The starting design is a nanobody (VHH) of 125 residues that sets all three of its CDR loops against a largely helical surface of its target, an XRE family transcriptional regulator from Clostridium. Every structure and outcome described here is computed by a structure prediction model, and none is measured.

The target sequence is: MHIIKFKIKELIDKYMLSQRKVAIECNIRPSTLKMYVDNSIQRINKEDLQNLYNFFHKLDDRIIVSDIVEFIEE

The starting nanobody sequence is: QVQLVESGGGVVQPGRSLRLSCAASGSITIILEMGWYRQAPGKQRELVASIFVSRDIINYADSVKGRFTISRDNSKNTMYLQMNSLKPEDTAVYYCYAEVIIRTPSGPLRSQDYWGQGTQVTVSS

Predicted complex (target, then binder):
Amino acid sequence: MHIIKFKIKELIDKYMLSQRKVAIECNIRPSTLKMYVDNSIQRINKEDLQNLYNFFHKLDDRIIVSDIVEFIEE
Amino acid sequence: QVQLVESGGGVVQPGRSLRLSCAASGSITIILEMGWYRQAPGKQRELVASIFVSRDIINYADSVKGRFTISRDNSKNTMYLQMNSLKPEDTAVYYCYAEVIIRTPSGPLRSQDYWGQGTQVTVSS
């Protein structure tokens, strides 16, 4: 069975950022960002994905969609 | 490396104005946030004003709202603090702060905080 996994925690740690900073930069409520980080989010917002991708891609232009979210086999 | 250089501090009478400048230089990939902190004798360093650069979100401490204005010149990587209607309570060392993305010597990018050396602002009659 394939499940959705967000890799936002790994990106935050890689760049030594904080969840608070990423939430501000991406215009995402801190509680919502925590759900992406914890992989507990129930509904995926399109603008959240776009803002997360654009923010991290601005830091590193090698970032691709599978660095943000992927389907993994459980 | 990144360096922050403050200027514009001094001694002024209450009710007068000062304008602080902070120039950022060095190997800067992206500036995420810039701001001003201050520290009065015997007190902890406190936020005065900040800008989250990509979204132009500006924050002010309650004690300076309406009197101080933070602004930025993107073409020069320079931030300003216009301080109007100065009060004796504004007396402090003012520090420039920036959070920037840098390229480390080993190659990876990372977020790093930088502080200026501080500039003294003294408001006395």

Residues are numbered sequentially along each chain, not by an antibody scheme. CDR1 meets target Lys21, Lys58 and Leu59, while CDR2 lies against target Ile24, Glu25 and Asn27. CDR3 runs beside target Tyr15, Met16 and Leu17 and also reaches Lys21 and Leu59. Each mutant is made from and compared with the reference, the best design so far, which is initially this nanobody.

Leu109Phe alters a CDR3 leucine that rests against target Tyr15 and Leu59. Predicted binding is weaker. The mutant cannot be placed reliably on the target, so it is only an inference that a rigid ring fits this spot less well than an aliphatic side chain.

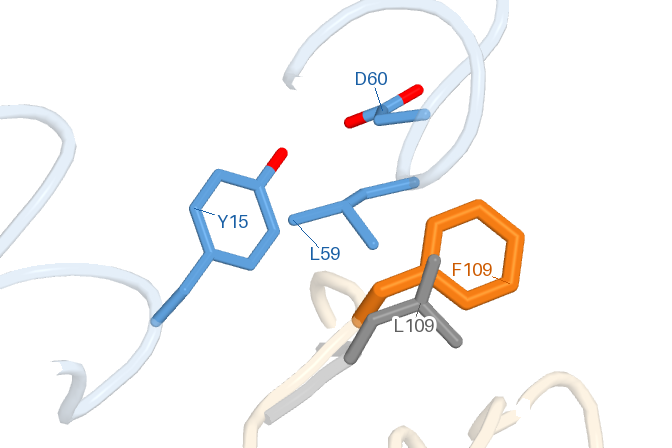
Leu109Phe, with the old side chain in gray, the new one in orange, and target Tyr15, Leu59 and Asp60 in blue. Here and below, any dashes link polar atoms that lie close in one sampled model; a bond that most other predictions lack is treated as absent in the text.

The next mutant combines Glu33Asp in CDR1 with Ser111Asp in CDR3. Glu33 forms a salt bridge with target Lys21, while Ser111 touches target Leu17 and shares a backbone hydrogen bond with Tyr15. The pair is disfavored by the calculation. No dependable complex emerges, and either the shorter reach at 33 or the added charge at 111 could be responsible.

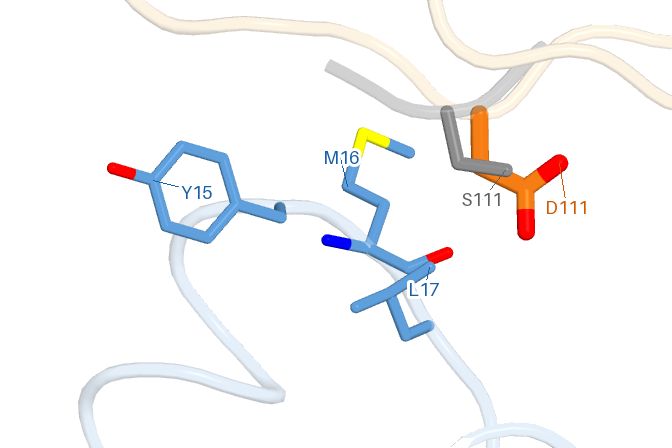
Ser111Asp beside target Tyr15, Met16 and Leu17.

Val100Pro changes a CDR3 residue with no consistent target contact. This mutant is expected to be a weaker binder, and its placement is uncertain. Proline restricts the backbone and removes an amide hydrogen, which might disturb the binder's flanking contact residues, Glu99 and Ile101.

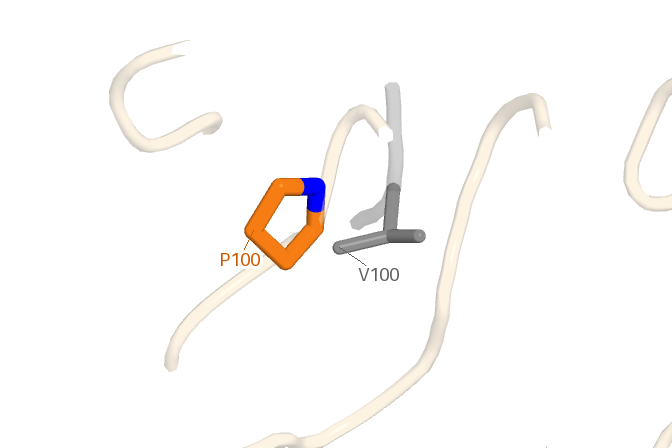
Val100Pro, with no target residue near enough to be drawn.

In CDR2, Ser54Asp replaces a serine that hydrogen bonds to target Glu25. Predicted binding is essentially unchanged, and the serine stays. The aspartate turns to a salt bridge with target Lys58, apparently trading one polar interaction for another of similar worth.

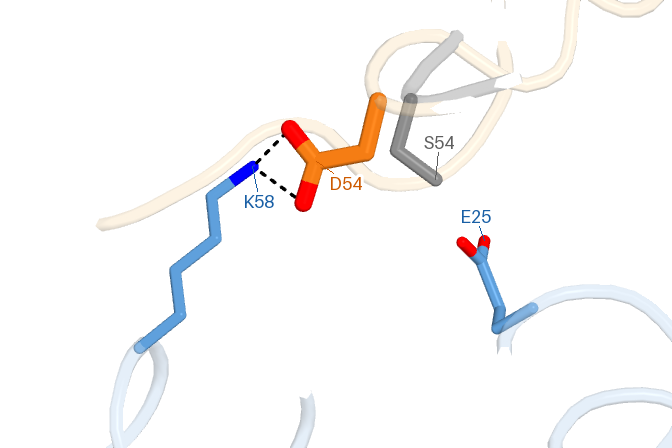
Ser54Asp with target Glu25 and Lys58.

Glu99Lys and Arg110Leu are made together in CDR3, where Glu99 forms a salt bridge with target Lys21 and Arg110 lies against target Met16. The calculation disfavors this mutant and finds no convincing way to dock it. Repulsion between the new lysine and target Lys21 is a plausible cause, though the two mutations are not separated.

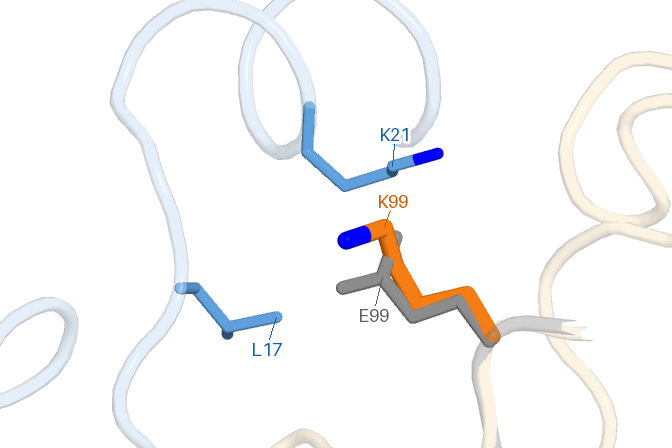
Glu99Lys, laid onto the earlier design's pose, near target Leu17 and Lys21.

Another mutant carries Phe52Trp, Glu99Asp and Arg110Ile. In the reference, Phe52 of CDR2 touches target Ile24, while Glu99 and Arg110 meet target Lys21 and Met16, respectively. Predicted binding is far stronger, and all three mutations enter the reference.

Trp52 spreads across target Lys21, Ile24 and Glu25 and hydrogen bonds to Glu25. Asp99 keeps the salt bridge, and Ile110 touches target Tyr15 as well as Met16. Elsewhere, binder Leu32 meets target Glu25, Ser111 hydrogen bonds to target Lys21, and Glu33 moves its salt bridge from target Lys21 to Arg20. The broader ring and the nonpolar isoleucine may both improve the fit, but the gain cannot be assigned to any one mutation.

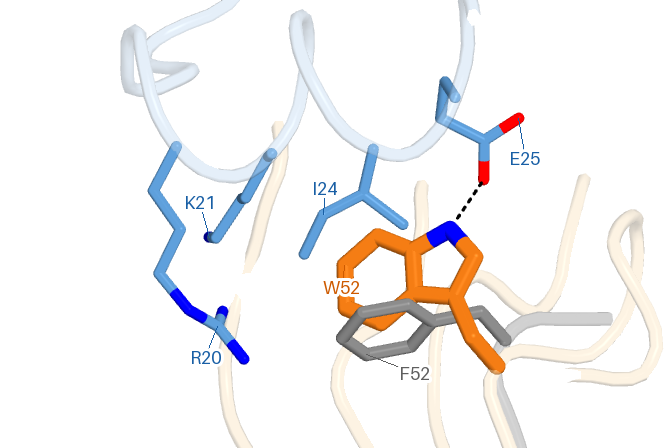
Phe52Trp among target Arg20, Lys21, Ile24 and Glu25.

Thr29Arg lengthens a CDR1 residue that has no regular partner on the target. The calculation shows no clear preference, so the threonine is retained. Arg29 hydrogen bonds to the backbone of target Leu59, which binder Ile30 now also touches. However, Leu109 loses its contact with that leucine and Trp52 its hydrogen bond to target Glu25, so gains and losses may cancel.

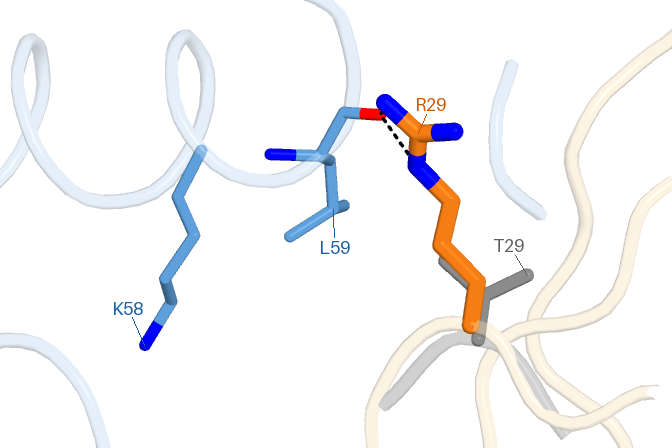
Thr29Arg next to target Lys58 and Leu59.

Ile30Met and Ser54Asn jointly replace an isoleucine lying against target Lys58 and the serine bonded to target Glu25. The mutant is favored by the calculation and becomes the reference. Met30 covers target Lys58 and Leu59, and Asn54 hydrogen bonds to both Glu25 and Lys58, as suits an amide that can donate and accept. Together these contacts seem to outweigh the loss of the Glu33 salt bridge to target Arg20 and of the Trp52 contacts with target Glu25.

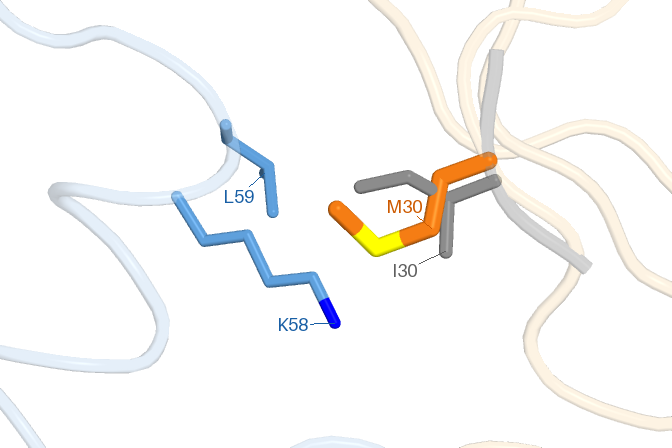
Ile30Met with target Lys58 and Leu59.

Ser111Ala removes the hydroxyl from a residue that hydrogen bonds to target Lys21, touches Leu17 and pairs with the backbone of Tyr15. The result is expected to be a stronger binder, and the alanine is carried forward. The backbone bond and the Leu17 contact survive, binder Asp113 gains a salt bridge with target Lys21, and Trp52 again meets target Glu25. A methyl group probably suits the neighboring leucine, while the lysine finds another partner.

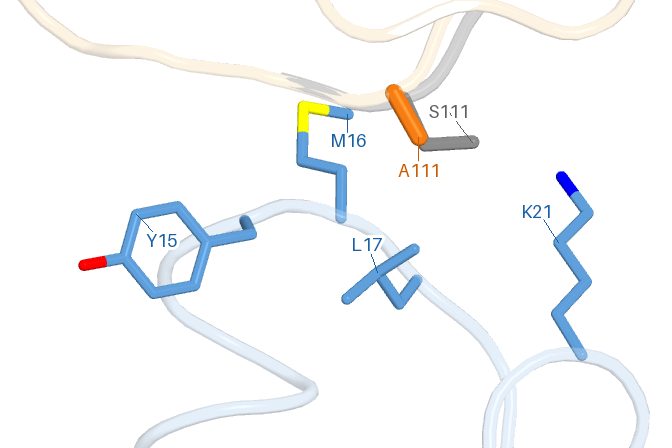
Ser111Ala alongside target Tyr15, Met16, Leu17 and Lys21.

Leu32Lys introduces a charge in CDR1 where leucine sits against target Glu25 and Phe55. Predicted binding is much weaker, with no trustworthy arrangement of the complex. Although the glutamate might seem to invite a lysine, the position probably depends on nonpolar contact with the phenylalanine.

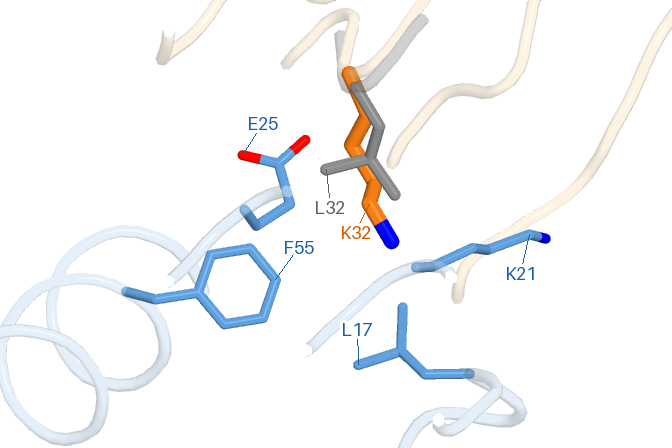
Leu32Lys, superposed on the earlier design's pose, with target Leu17, Lys21, Glu25 and Phe55.

Thr29Trp, Leu32His and Ala111Trp are tested as a group. Thr29 only grazes target Leu59, Leu32 contacts target Glu25 and Phe55, and Ala111 lies by target Tyr15 and Leu17. The calculation strongly disfavors the combination and leaves its position unresolved. A polar ring at 32 or crowding at 111, where the backbones meet, could explain this, and Trp29 may also contribute.

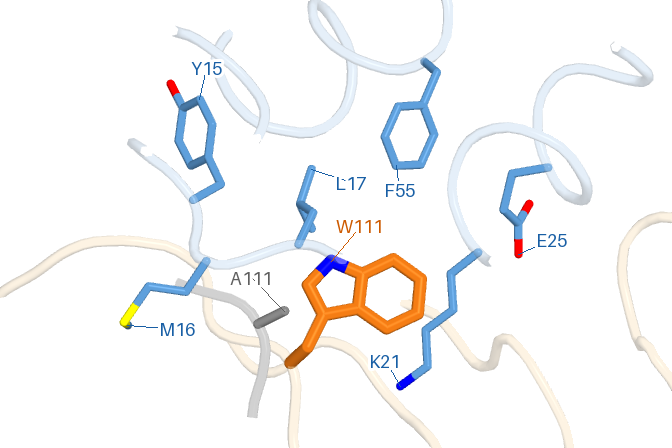
Ala111Trp with nearby target residues, including Tyr15, Met16 and Leu17.

Leu109Ile moves the branch point of a side chain that now touches target Tyr15, Leu59 and Asp60. The mutant is expected to bind about as well as the reference, which keeps its leucine. Ile109 holds on to Tyr15 and Asp60 but not Leu59, suggesting some tolerance among aliphatic residues of this size.

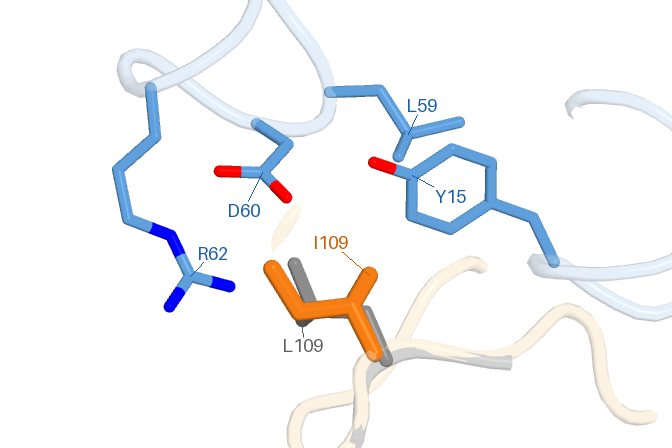
Leu109Ile near target Tyr15, Leu59, Asp60 and Arg62.

Thr29Arg is now made in the reference containing Met30, Asn54 and Ala111, where the threonine just brushes target Leu59. Here predicted binding is stronger, and the arginine is adopted. It hydrogen bonds to the backbone of target Lys58 and Leu59, at a helix end where exposed carbonyls typically suit a positive side chain. No contacts are lost elsewhere this time, which may be why a previously neutral mutation now helps.

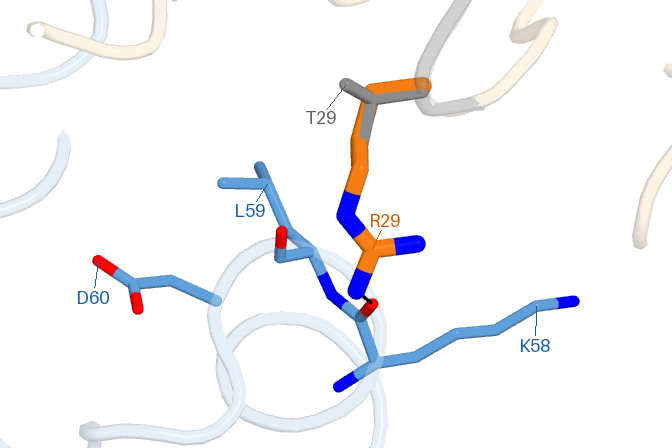
Thr29Arg with target Lys58, Leu59 and Asp60.

Met30Asp substitutes a short acid for a methionine that by now spans target Phe55, Lys58 and Leu59. A far weaker binder is expected. Asp30 scarcely reaches Lys58, and although Ile110 regains target Tyr15, binder Leu32, Asn54 and Leu109 lose their respective contacts with target Phe55, Lys58 and Asp60. The nonpolar bulk of methionine appears to support this whole region.

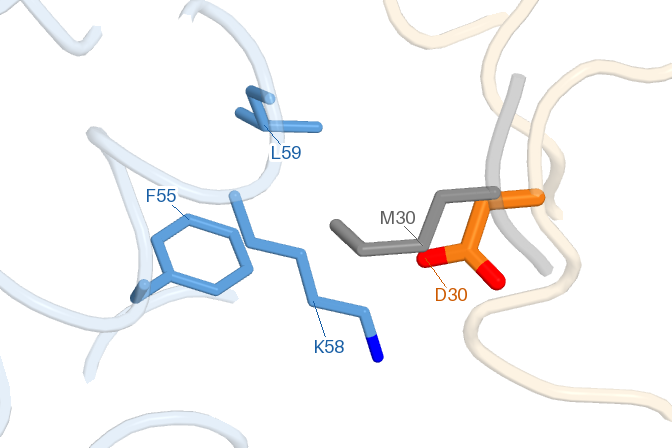
Met30Asp beside target Phe55, Lys58 and Leu59.

Ile101Phe enlarges a CDR3 residue that contacts target Leu59. It is heavily disfavored by the calculation. The ring reaches target Tyr15, Leu17, Phe55 and Leu59, but binder Met30, Leu109 and Ala111 part from target Phe55, Asp60 and Leu17, respectively. The phenylalanine seems to win its contacts by displacing its neighbors.

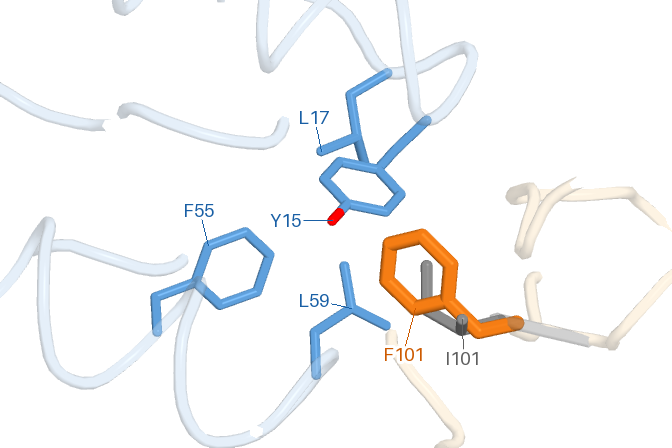
Ile101Phe among target Tyr15, Leu17, Phe55 and Leu59.

Leu32Phe puts an aromatic ring in place of the leucine against target Glu25 and Phe55. Predicted binding weakens. Phe32 keeps those partners and adds target Leu17 and Lys21, while binder Met30 loses target Phe55. Taken with the lysine mutant, this suggests that size matters here as well as nonpolar character.

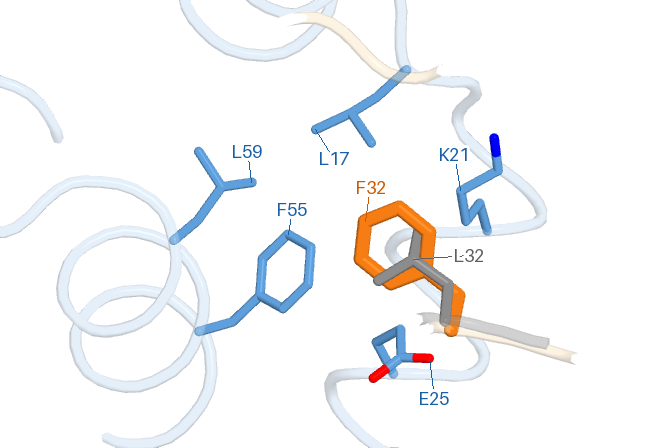
Leu32Phe with target Leu17, Lys21, Glu25, Phe55 and Leu59.

Arg29Trp, Arg55Gly and Asp99Glu together alter all three loops. Arg29 bonds to the backbone of target Lys58 and Leu59, and Asp99 pairs with target Lys21. Arg55 lies along target Glu25 and Asn27, hydrogen bonding to Asn27 and the backbone of Ile24. Predicted binding is far weaker, and no reliable complex forms. Losing the hydrogen bonds of both arginines is a likely cause, though the longer acid at 99 may play a part.

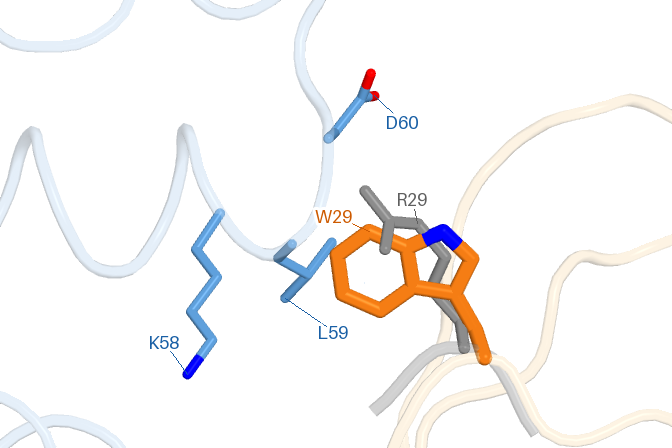
Arg29Trp, overlaid on the earlier design's pose, near target Lys58, Leu59 and Asp60.

The best design overall therefore carries Thr29Arg, Ile30Met, Phe52Trp, Ser54Asn, Glu99Asp, Arg110Ile and Ser111Ala. Its interface is modelled with confidence, and it is expected to be a far stronger binder than the starting nanobody.

Its sequence is: QVQLVESGGGVVQPGRSLRLSCAASGSIRMILEMGWYRQAPGKQRELVASIWVNRDIINYADSVKGRFTISRDNSKNTMYLQMNSLKPEDTAVYYCYADVIIRTPSGPLIAQDYWGQGTQVTVSS

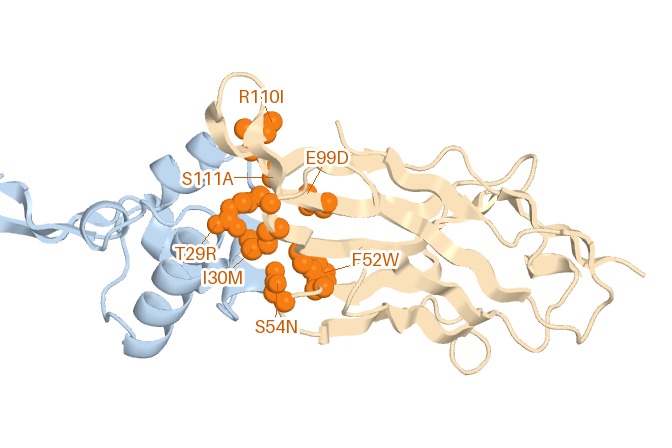
The whole final complex, with the target in pale blue, the binder in pale orange and the side chains that differ from the start as orange spheres.

Against this target, the predictions favor aliphatic side chains of moderate size on the nonpolar surface formed by target Tyr15, Leu17, Phe55 and Leu59. The binder supplies Met30, Leu32, Ile101 and leucine or isoleucine at 109, with Ile110 against target Met16 and a small Ala111 where the backbones pair. Around these, the favored design has a broad Trp52 over target Lys21, Ile24 and Glu25, an acid at 99 for target Lys21, and an amide at 54 between target Glu25 and Lys58. Arginines at 29 and 55 reach the target backbone. Of the adopted mutations, only Ser111Ala and Thr29Arg are shown to help individually, and the latter only in the later reference.

The predictions argue against aspartate at binder position 30, lysine at 32, proline at 100 and phenylalanine at 32, 101 or 109. Combined mutants also caution, less directly, against a positive charge at 99, bulk or charge at 111, and removal of the two arginines. A new contact tends to be favored when it leaves the neighboring nonpolar packing in place.